# Mutating a minibinder against an archaeal 5-formyltetrahydrofolate cyclo-ligase

Target sequence: MDIKDYERKVLEMCRDFKTIFIYISKDDEVETRNIIKYLMFSGKRVVVPLSNIEKNEIELSEIGEFELLQKGAYGIDEPKKRIAVTKEDIEIFFVPGRMFDEKGNRKGRGKGYFDRFLEKIKGKKRIVGLCYRHQLMNKLETNEWDIPVDEIILAD

Starting binder, 65 residues: MKERKILLIRGNKVVFVRVDSDGNIIEMEPQNSDITEEELKELEKEVVELLKNKKFRRLIYIFER

Structure prediction before any mutation:
Amino acid sequence: MDIKDYERKVLEMCRDFKTIFIYISKDDEVETRNIIKYLMFSGKRVVVPLSNIEKNEIELSEIGEFELLQKGAYGIDEPKKRIAVTKEDIEIFFVPGRMFDEKGNRKGRGKGYFDRFLEKIKGKKRIVGLCYRHQLMNKLETNEWDIPVDEIILAD
Amino acid sequence: MKERKILLIRGNKVVFVRVDSDGNIIEMEPQNSDITEEELKELEKEVVELLKNKKFRRLIYIFER
């Protein structure tokens, strides 16, 4: 499958990093499955979010098994084996959003899972949003607790 | 000695490369169905040249074209 320009840009940004956080795409999110496959092949530690619905929070897990790359992209709920990882180990964060604006503000699915997660790392770690052009708005209404990304990569 | 895994990207094409500890190419696995034998041979020559450079340590290598 041909690599897309945004996928190549993400790989370029990760070239010298060892541990990368990236979401597993679903619904209308920018597709990440090939990026994950390529990062894992190259020996990077790939960390993905796990939703804890009972606690309304995101937990971290490293993907340690090649089988995750083989399971079909739309049905990946979580790694089979949870490998403990701290936020401090992660060198760069790629995050989703339903909408972004040019200032890096983002709007998710309304539960605030990513905003609570990002609050602990904003200003300390590099946070990159992946965005299709139709998800890029002129201006988003934001609240005090909304956490913007540091930069946006357009996927089209 | 462990194998090195190198991700090669040229334009829109991706090749998985495995190299032994002596710098020999064990495998070049195209990820695109339309990569030709000529393209693979050209990429192989470039990988051999990169591996002769004793300072080459990258795991992701992206050609400009």

The site combines a helical surface of the target, including Leu11, Tyr38 and Phe41, with its N-terminus and charged residues such as Arg8, Glu12 and Arg15. The binder meets it with three strands and nearby loops. All structures and outcomes described here are computed, not measured.

## Round 1: R18G + I62E

R18G + I62E scores far below the starting design, with no reliable binding pose. Binder Arg18 originally grazes target Phe41, while Ile62 rests against target Arg8 and Glu12. Glutamate might repel Glu12 and glycine might loosen its strand, but the effects cannot be separated.

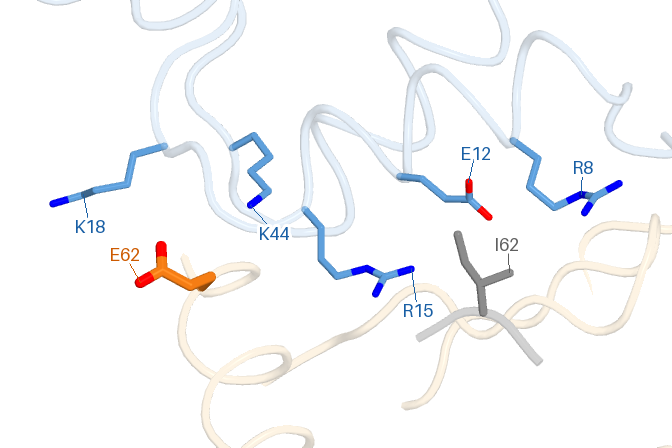
I62E laid onto the earlier pose near target Arg8, Glu12, Arg15, Lys18 and Lys44, with the old side chain gray, the new one orange and target residues blue. Throughout, dashed lines are the polar contacts of just the one model drawn; the text goes by what most predictions agree on, which may be fewer bonds.

## Round 2: G11Y

G11Y is predicted to be neutral and is not kept. The binder's loop glycine only brushes target Ile3 and Arg8, whereas tyrosine forms a backbone hydrogen bond to Arg8. Lost contacts, binder Arg58 with target Arg15 and binder Ile62 with target Arg8, may offset that gain.

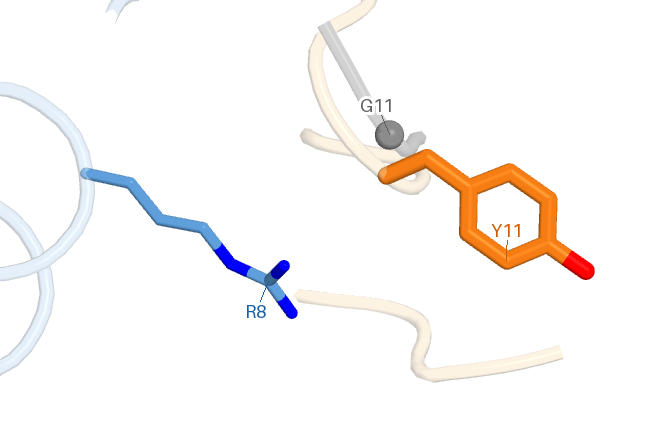
G11Y beside target Arg8.

## Round 3: L7H + F16L

L7H + F16L underperforms severely in silico and yields no dependable pose. Binder Leu7 and Phe16 both lie against target Tyr38 and Phe41, with Leu7 also reaching Leu11 and Phe16 reaching Lys37. A polar histidine may suit this hydrophobic patch poorly, although the round isolates neither mutation.

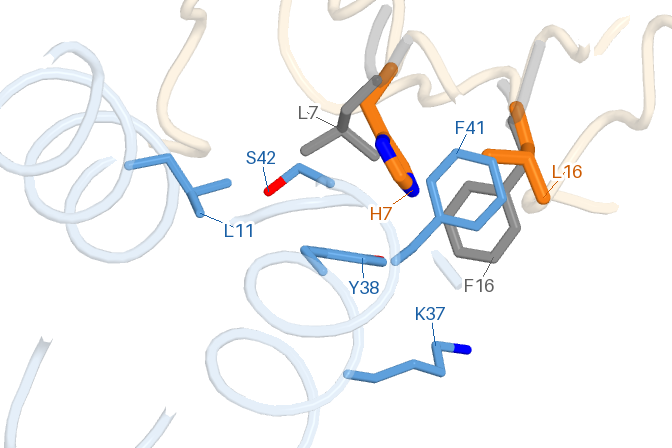
L7H + F16L laid onto the earlier pose near target Leu11, Lys37, Tyr38, Phe41 and Ser42.

## Round 4: K5H

K5H is predicted to improve binding and becomes the running best. Lysine in the binder's first strand leans on target Phe41. Histidine preserves that contact and adds a hydrogen bond to the Phe41 backbone, which plausibly explains the gain.

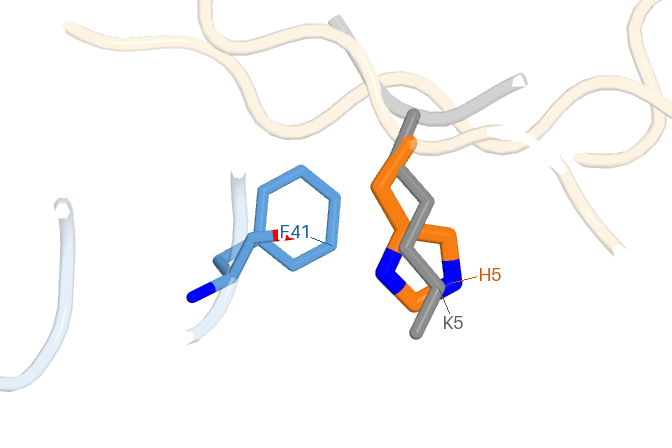
K5H beside target Phe41.

## Round 5: N12V + V17I

N12V + V17I scores below the running best, and its placement is uncertain. Binder Asn12 contacts target Asp2 and shares a backbone hydrogen bond with Ile3, while binder Val17 only skims target Phe41. Branched valine may disfavor the loop's conformation, but either mutation could be responsible.

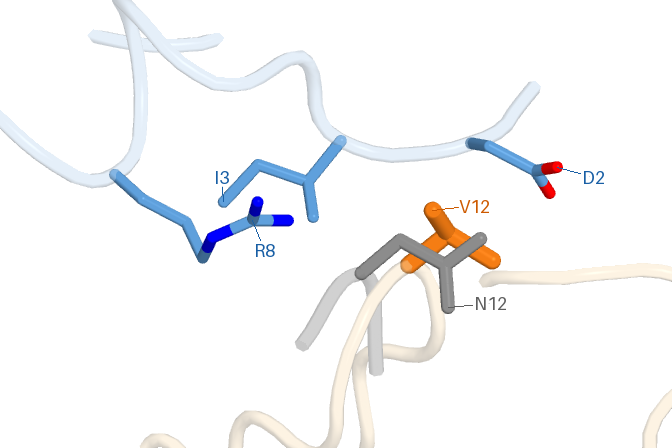
N12V near target Asp2, Ile3 and Arg8.

## Round 6: Q31M

Q31M is predicted to be strongly deleterious, leaving no trustworthy pose. Binder Gln31, in a loop, hydrogen-bonds to target Lys37 and pairs backbone to backbone with Met1. Methionine has a similar length but lacks the amide, suggesting that polar bonding matters here.

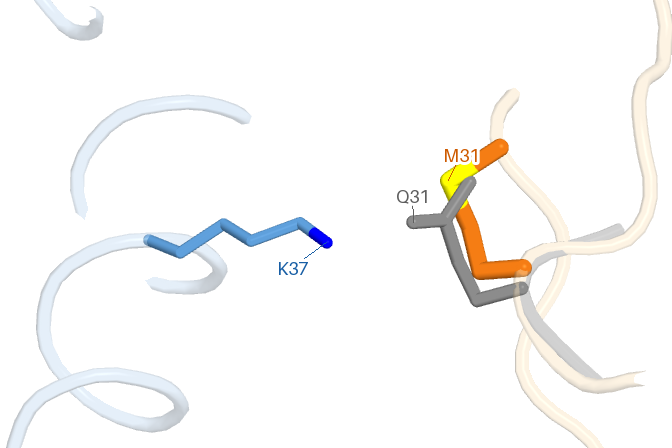
Q31M laid onto the earlier pose near target Lys37.

## Round 7: L7F

With L7F, the binder is predicted to bind much worse and cannot be placed with confidence. Leucine in the first strand fits among target Leu11, Tyr38 and Phe41. Phenylalanine is also hydrophobic, so the likelier problem is the size or shape of its ring.

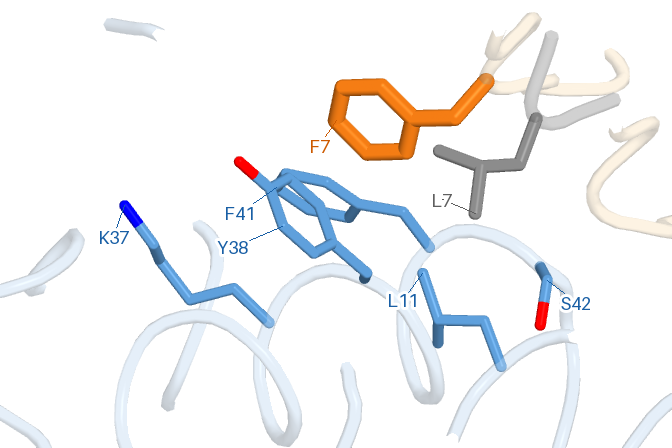
L7F among target Leu11, Lys37, Tyr38, Phe41 and Ser42.

## Round 8: H5V

H5V falls far below the running best in silico, without a credible pose. Valine cannot reproduce histidine's hydrogen bond to the backbone of target Phe41. The original lysine holds a pose without that bond, so valine may also be too short to cover Phe41.

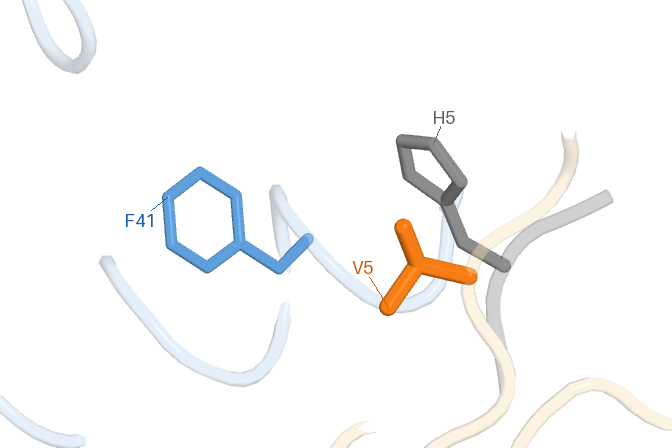
H5V beside target Phe41.

## Round 9: G11S + V14I

G11S + V14I is predicted to impair binding. In the running best, binder Gly11 makes a backbone hydrogen bond to target Arg8, whereas serine has no consistent contact. Ile14, like valine, touches target Ile3 and Tyr38. Elsewhere, binder Ile9 loses target Leu11, and binder Gln31 loses its backbone bond to target Met1. Neither mutation can be blamed individually.

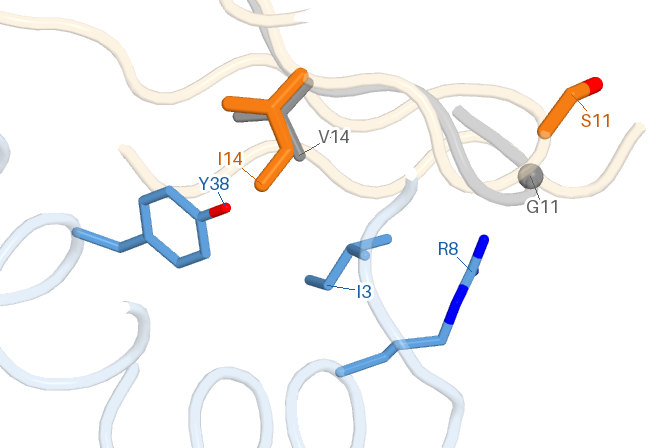
G11S + V14I near target Ile3, Arg8 and Tyr38.

## Round 10: R18Q

R18Q underperforms the running best in silico. Arg18, on the binder's second strand, now lies against target Phe41, and the shorter glutamine makes no lasting contact. Arginine's reach and flat, charged tip probably suit the aromatic ring.

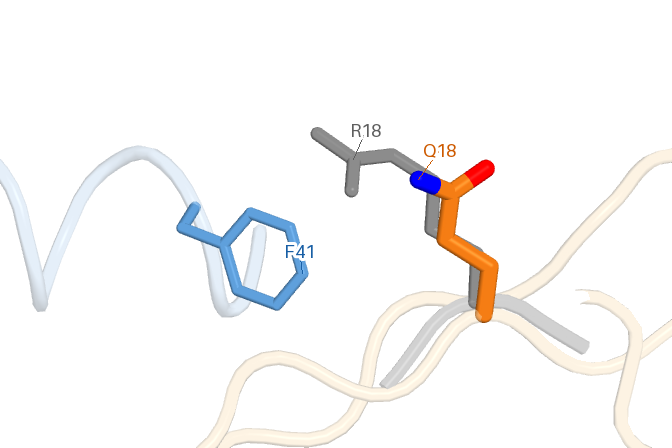
R18Q near target Phe41.

## Round 11: L7V + N12K

L7V + N12K outperforms the running best in silico, and both mutations are carried forward. Binder Val7 retains target Tyr38 and Phe41 but trades Leu11 for Ser42, which binder Ile60 releases. Binder Lys12 keeps asparagine's contact with target Asp2 and its backbone bond to Ile3. A smaller residue at position 7 or a positive charge near Asp2 could help, but the credit cannot be assigned.

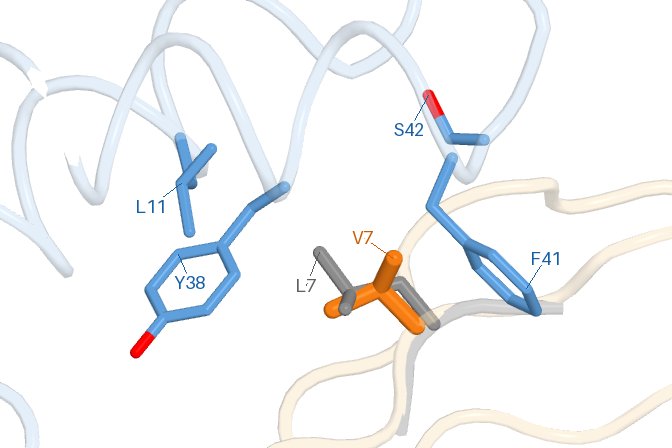
L7V among target Leu11, Tyr38, Phe41 and Ser42.

## Round 12: S33D

S33D scores level with the running best and is not adopted. Serine and aspartate in this binder loop both make only glancing contact with target Met1, consistent with a peripheral position in this design.

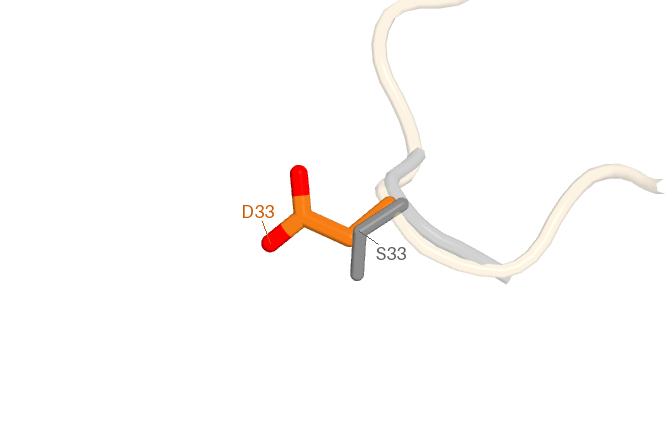
S33D, with no target residue close enough to be drawn.

## Round 13: K13P

K13P is predicted to impair binding severely, and no convincing pose emerges. Binder Lys13 has only marginal contact with target Asp2 and Ile3, so the cause is probably structural. Proline lacks a backbone NH and may distort the second strand.

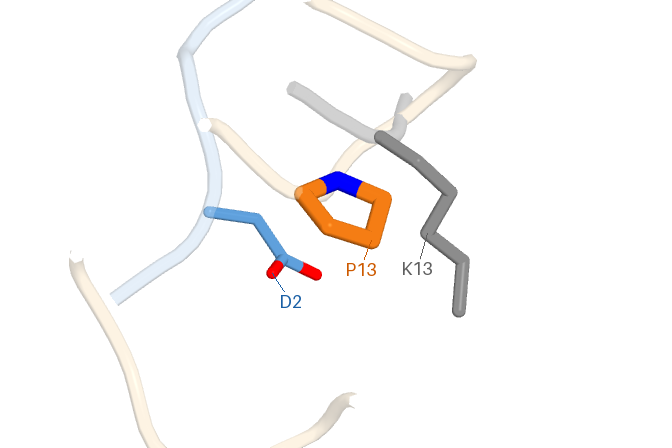
K13P near target Asp2.

## Round 14: F16L

F16L scores far above the running best and replaces it. Leucine keeps phenylalanine's contacts with target Tyr38 and Phe41 but gives up Lys37. Binder Lys12 and Val14 gain target Arg8, binder Ile9 exchanges target Ile3 for Glu12, and binder Val7 loses target Tyr38 and Ser42. The smaller side chain seems to let the sheet settle differently. This points to L7H as the liability in round 3, although the surrounding sequence has since changed.

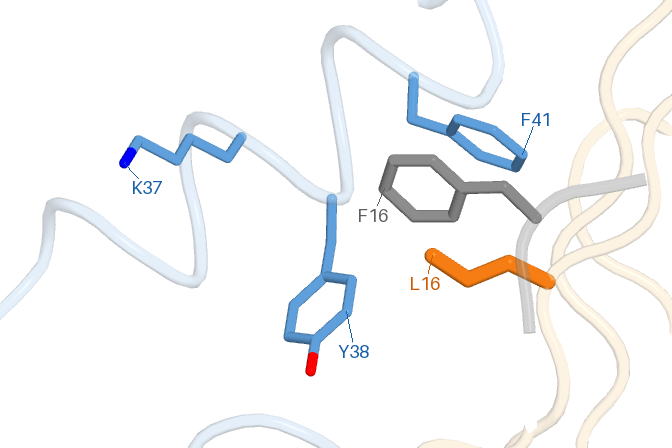
F16L near target Lys37, Tyr38 and Phe41.

## Round 15: R18L

R18L is predicted to bind worse than the running best. Leucine fails to maintain arginine's contact with target Phe41, and binder Ile60 loses target Cys14. As with glutamine, the result suggests that reach or charge is needed here, and that hydrophobicity is no substitute.

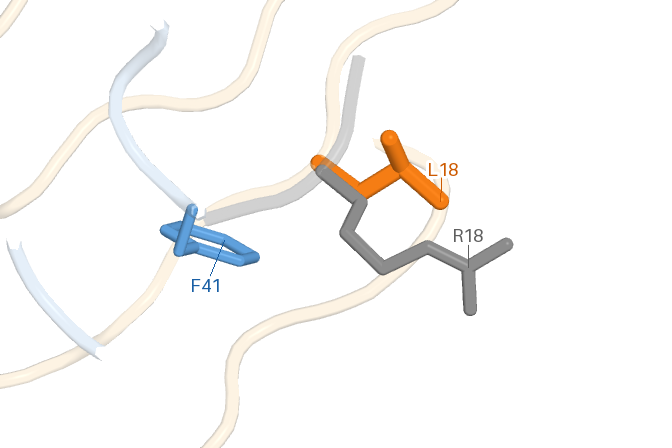
R18L near target Phe41.

## Round 16: Q31R

Q31R underperforms by a wide margin in silico. Binder Gln31 now nestles against target Ile3 and Tyr38, hydrogen-bonding to Tyr38 and, backbone to backbone, to Ile3. Arginine keeps all of this, so local contacts do not explain the drop. Farther away, binder Leu59 and Ile60 lose target Lys44 and Cys14, respectively.

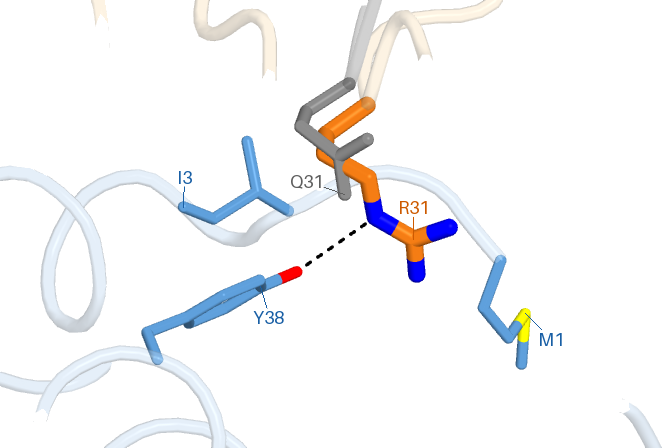
Q31R near target Met1, Ile3 and Tyr38.

## Round 17: Q31L

Q31L scores far below the running best. Leucine retains the packing and backbone bond but cannot hydrogen-bond to target Tyr38. Binder Lys12 loses a salt bridge to target Asp5, and binder Val7 and Leu59 lose target Phe41 and Lys44, respectively, though binder Ile60 gains target Ser42. Taken with methionine and arginine, this suggests that glutamine's size and neutral amide matter together.

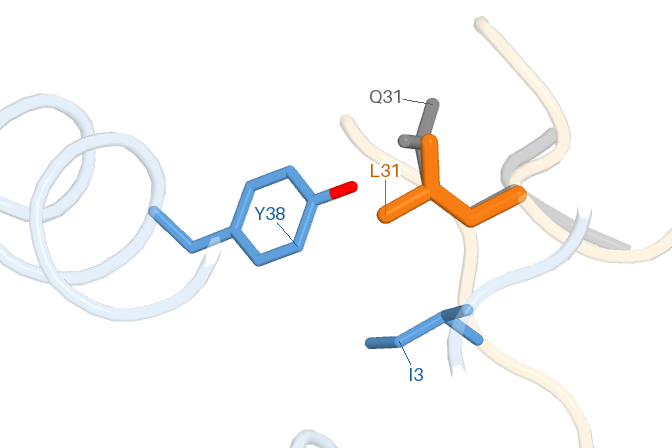
Q31L near target Ile3 and Tyr38.

## Round 18: I62F

I62F is predicted to be strongly deleterious. Isoleucine and phenylalanine on the binder's fourth strand both contact target Glu12 and Arg15, so the contacts leave the result unexplained. A compact aliphatic side chain may simply fit better.

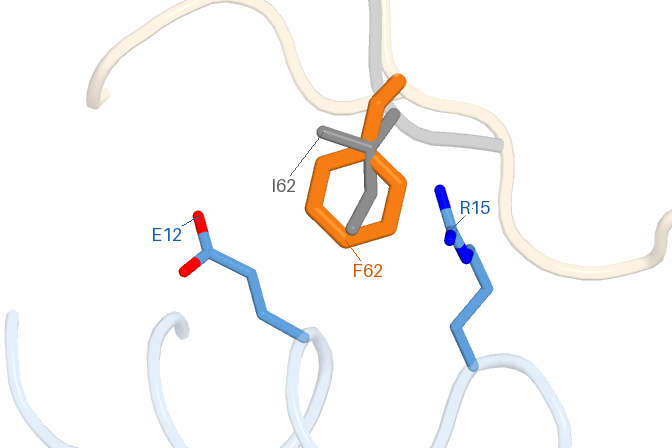
I62F beside target Glu12 and Arg15.

## Final design

The best design overall carries K5H + L7V + N12K + F16L. It scores far above the starting binder, and its interface is predicted with confidence.

Final sequence: MKERHIVLIRGKKVVLVRVDSDGNIIEMEPQNSDITEEELKELEKEVVELLKNKKFRRLIYIFER

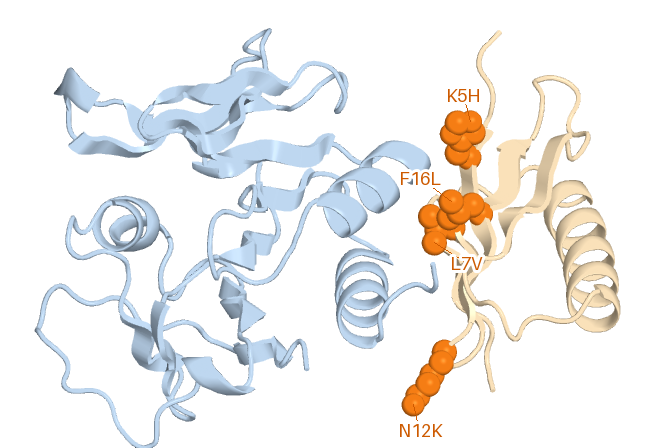
The final complex, with the target pale blue, the binder pale orange and side chains that differ from the start as orange spheres.

## What the predictions favor

Around target Phe41 and Tyr38, the predictions favor modest aliphatic side chains at binder positions 7 and 16, here valine and leucine. Phe41 is also covered by binder His5, which bonds to its backbone, and by the long Arg18.

Toward the target's N-terminus, they favor glutamine at binder position 31, bonded to Ile3 and Tyr38. Binder Lys12 pairs with target Asp5, although its benefit is not isolated, and binder Val14 touches target Ile3 and Arg8. Binder Ile9, Ile60 and Ile62 cover the target stretch from Arg8 to Arg15, and binder Arg58 forms a salt bridge with target Asp16.

The predictions argue against phenylalanine at binder positions 7, 16 and 62, valine at 5, proline at 13, shorter side chains at 18, and methionine, arginine or leucine at 31. Overall, they favor a close fit with well-placed polar groups over added hydrophobic bulk.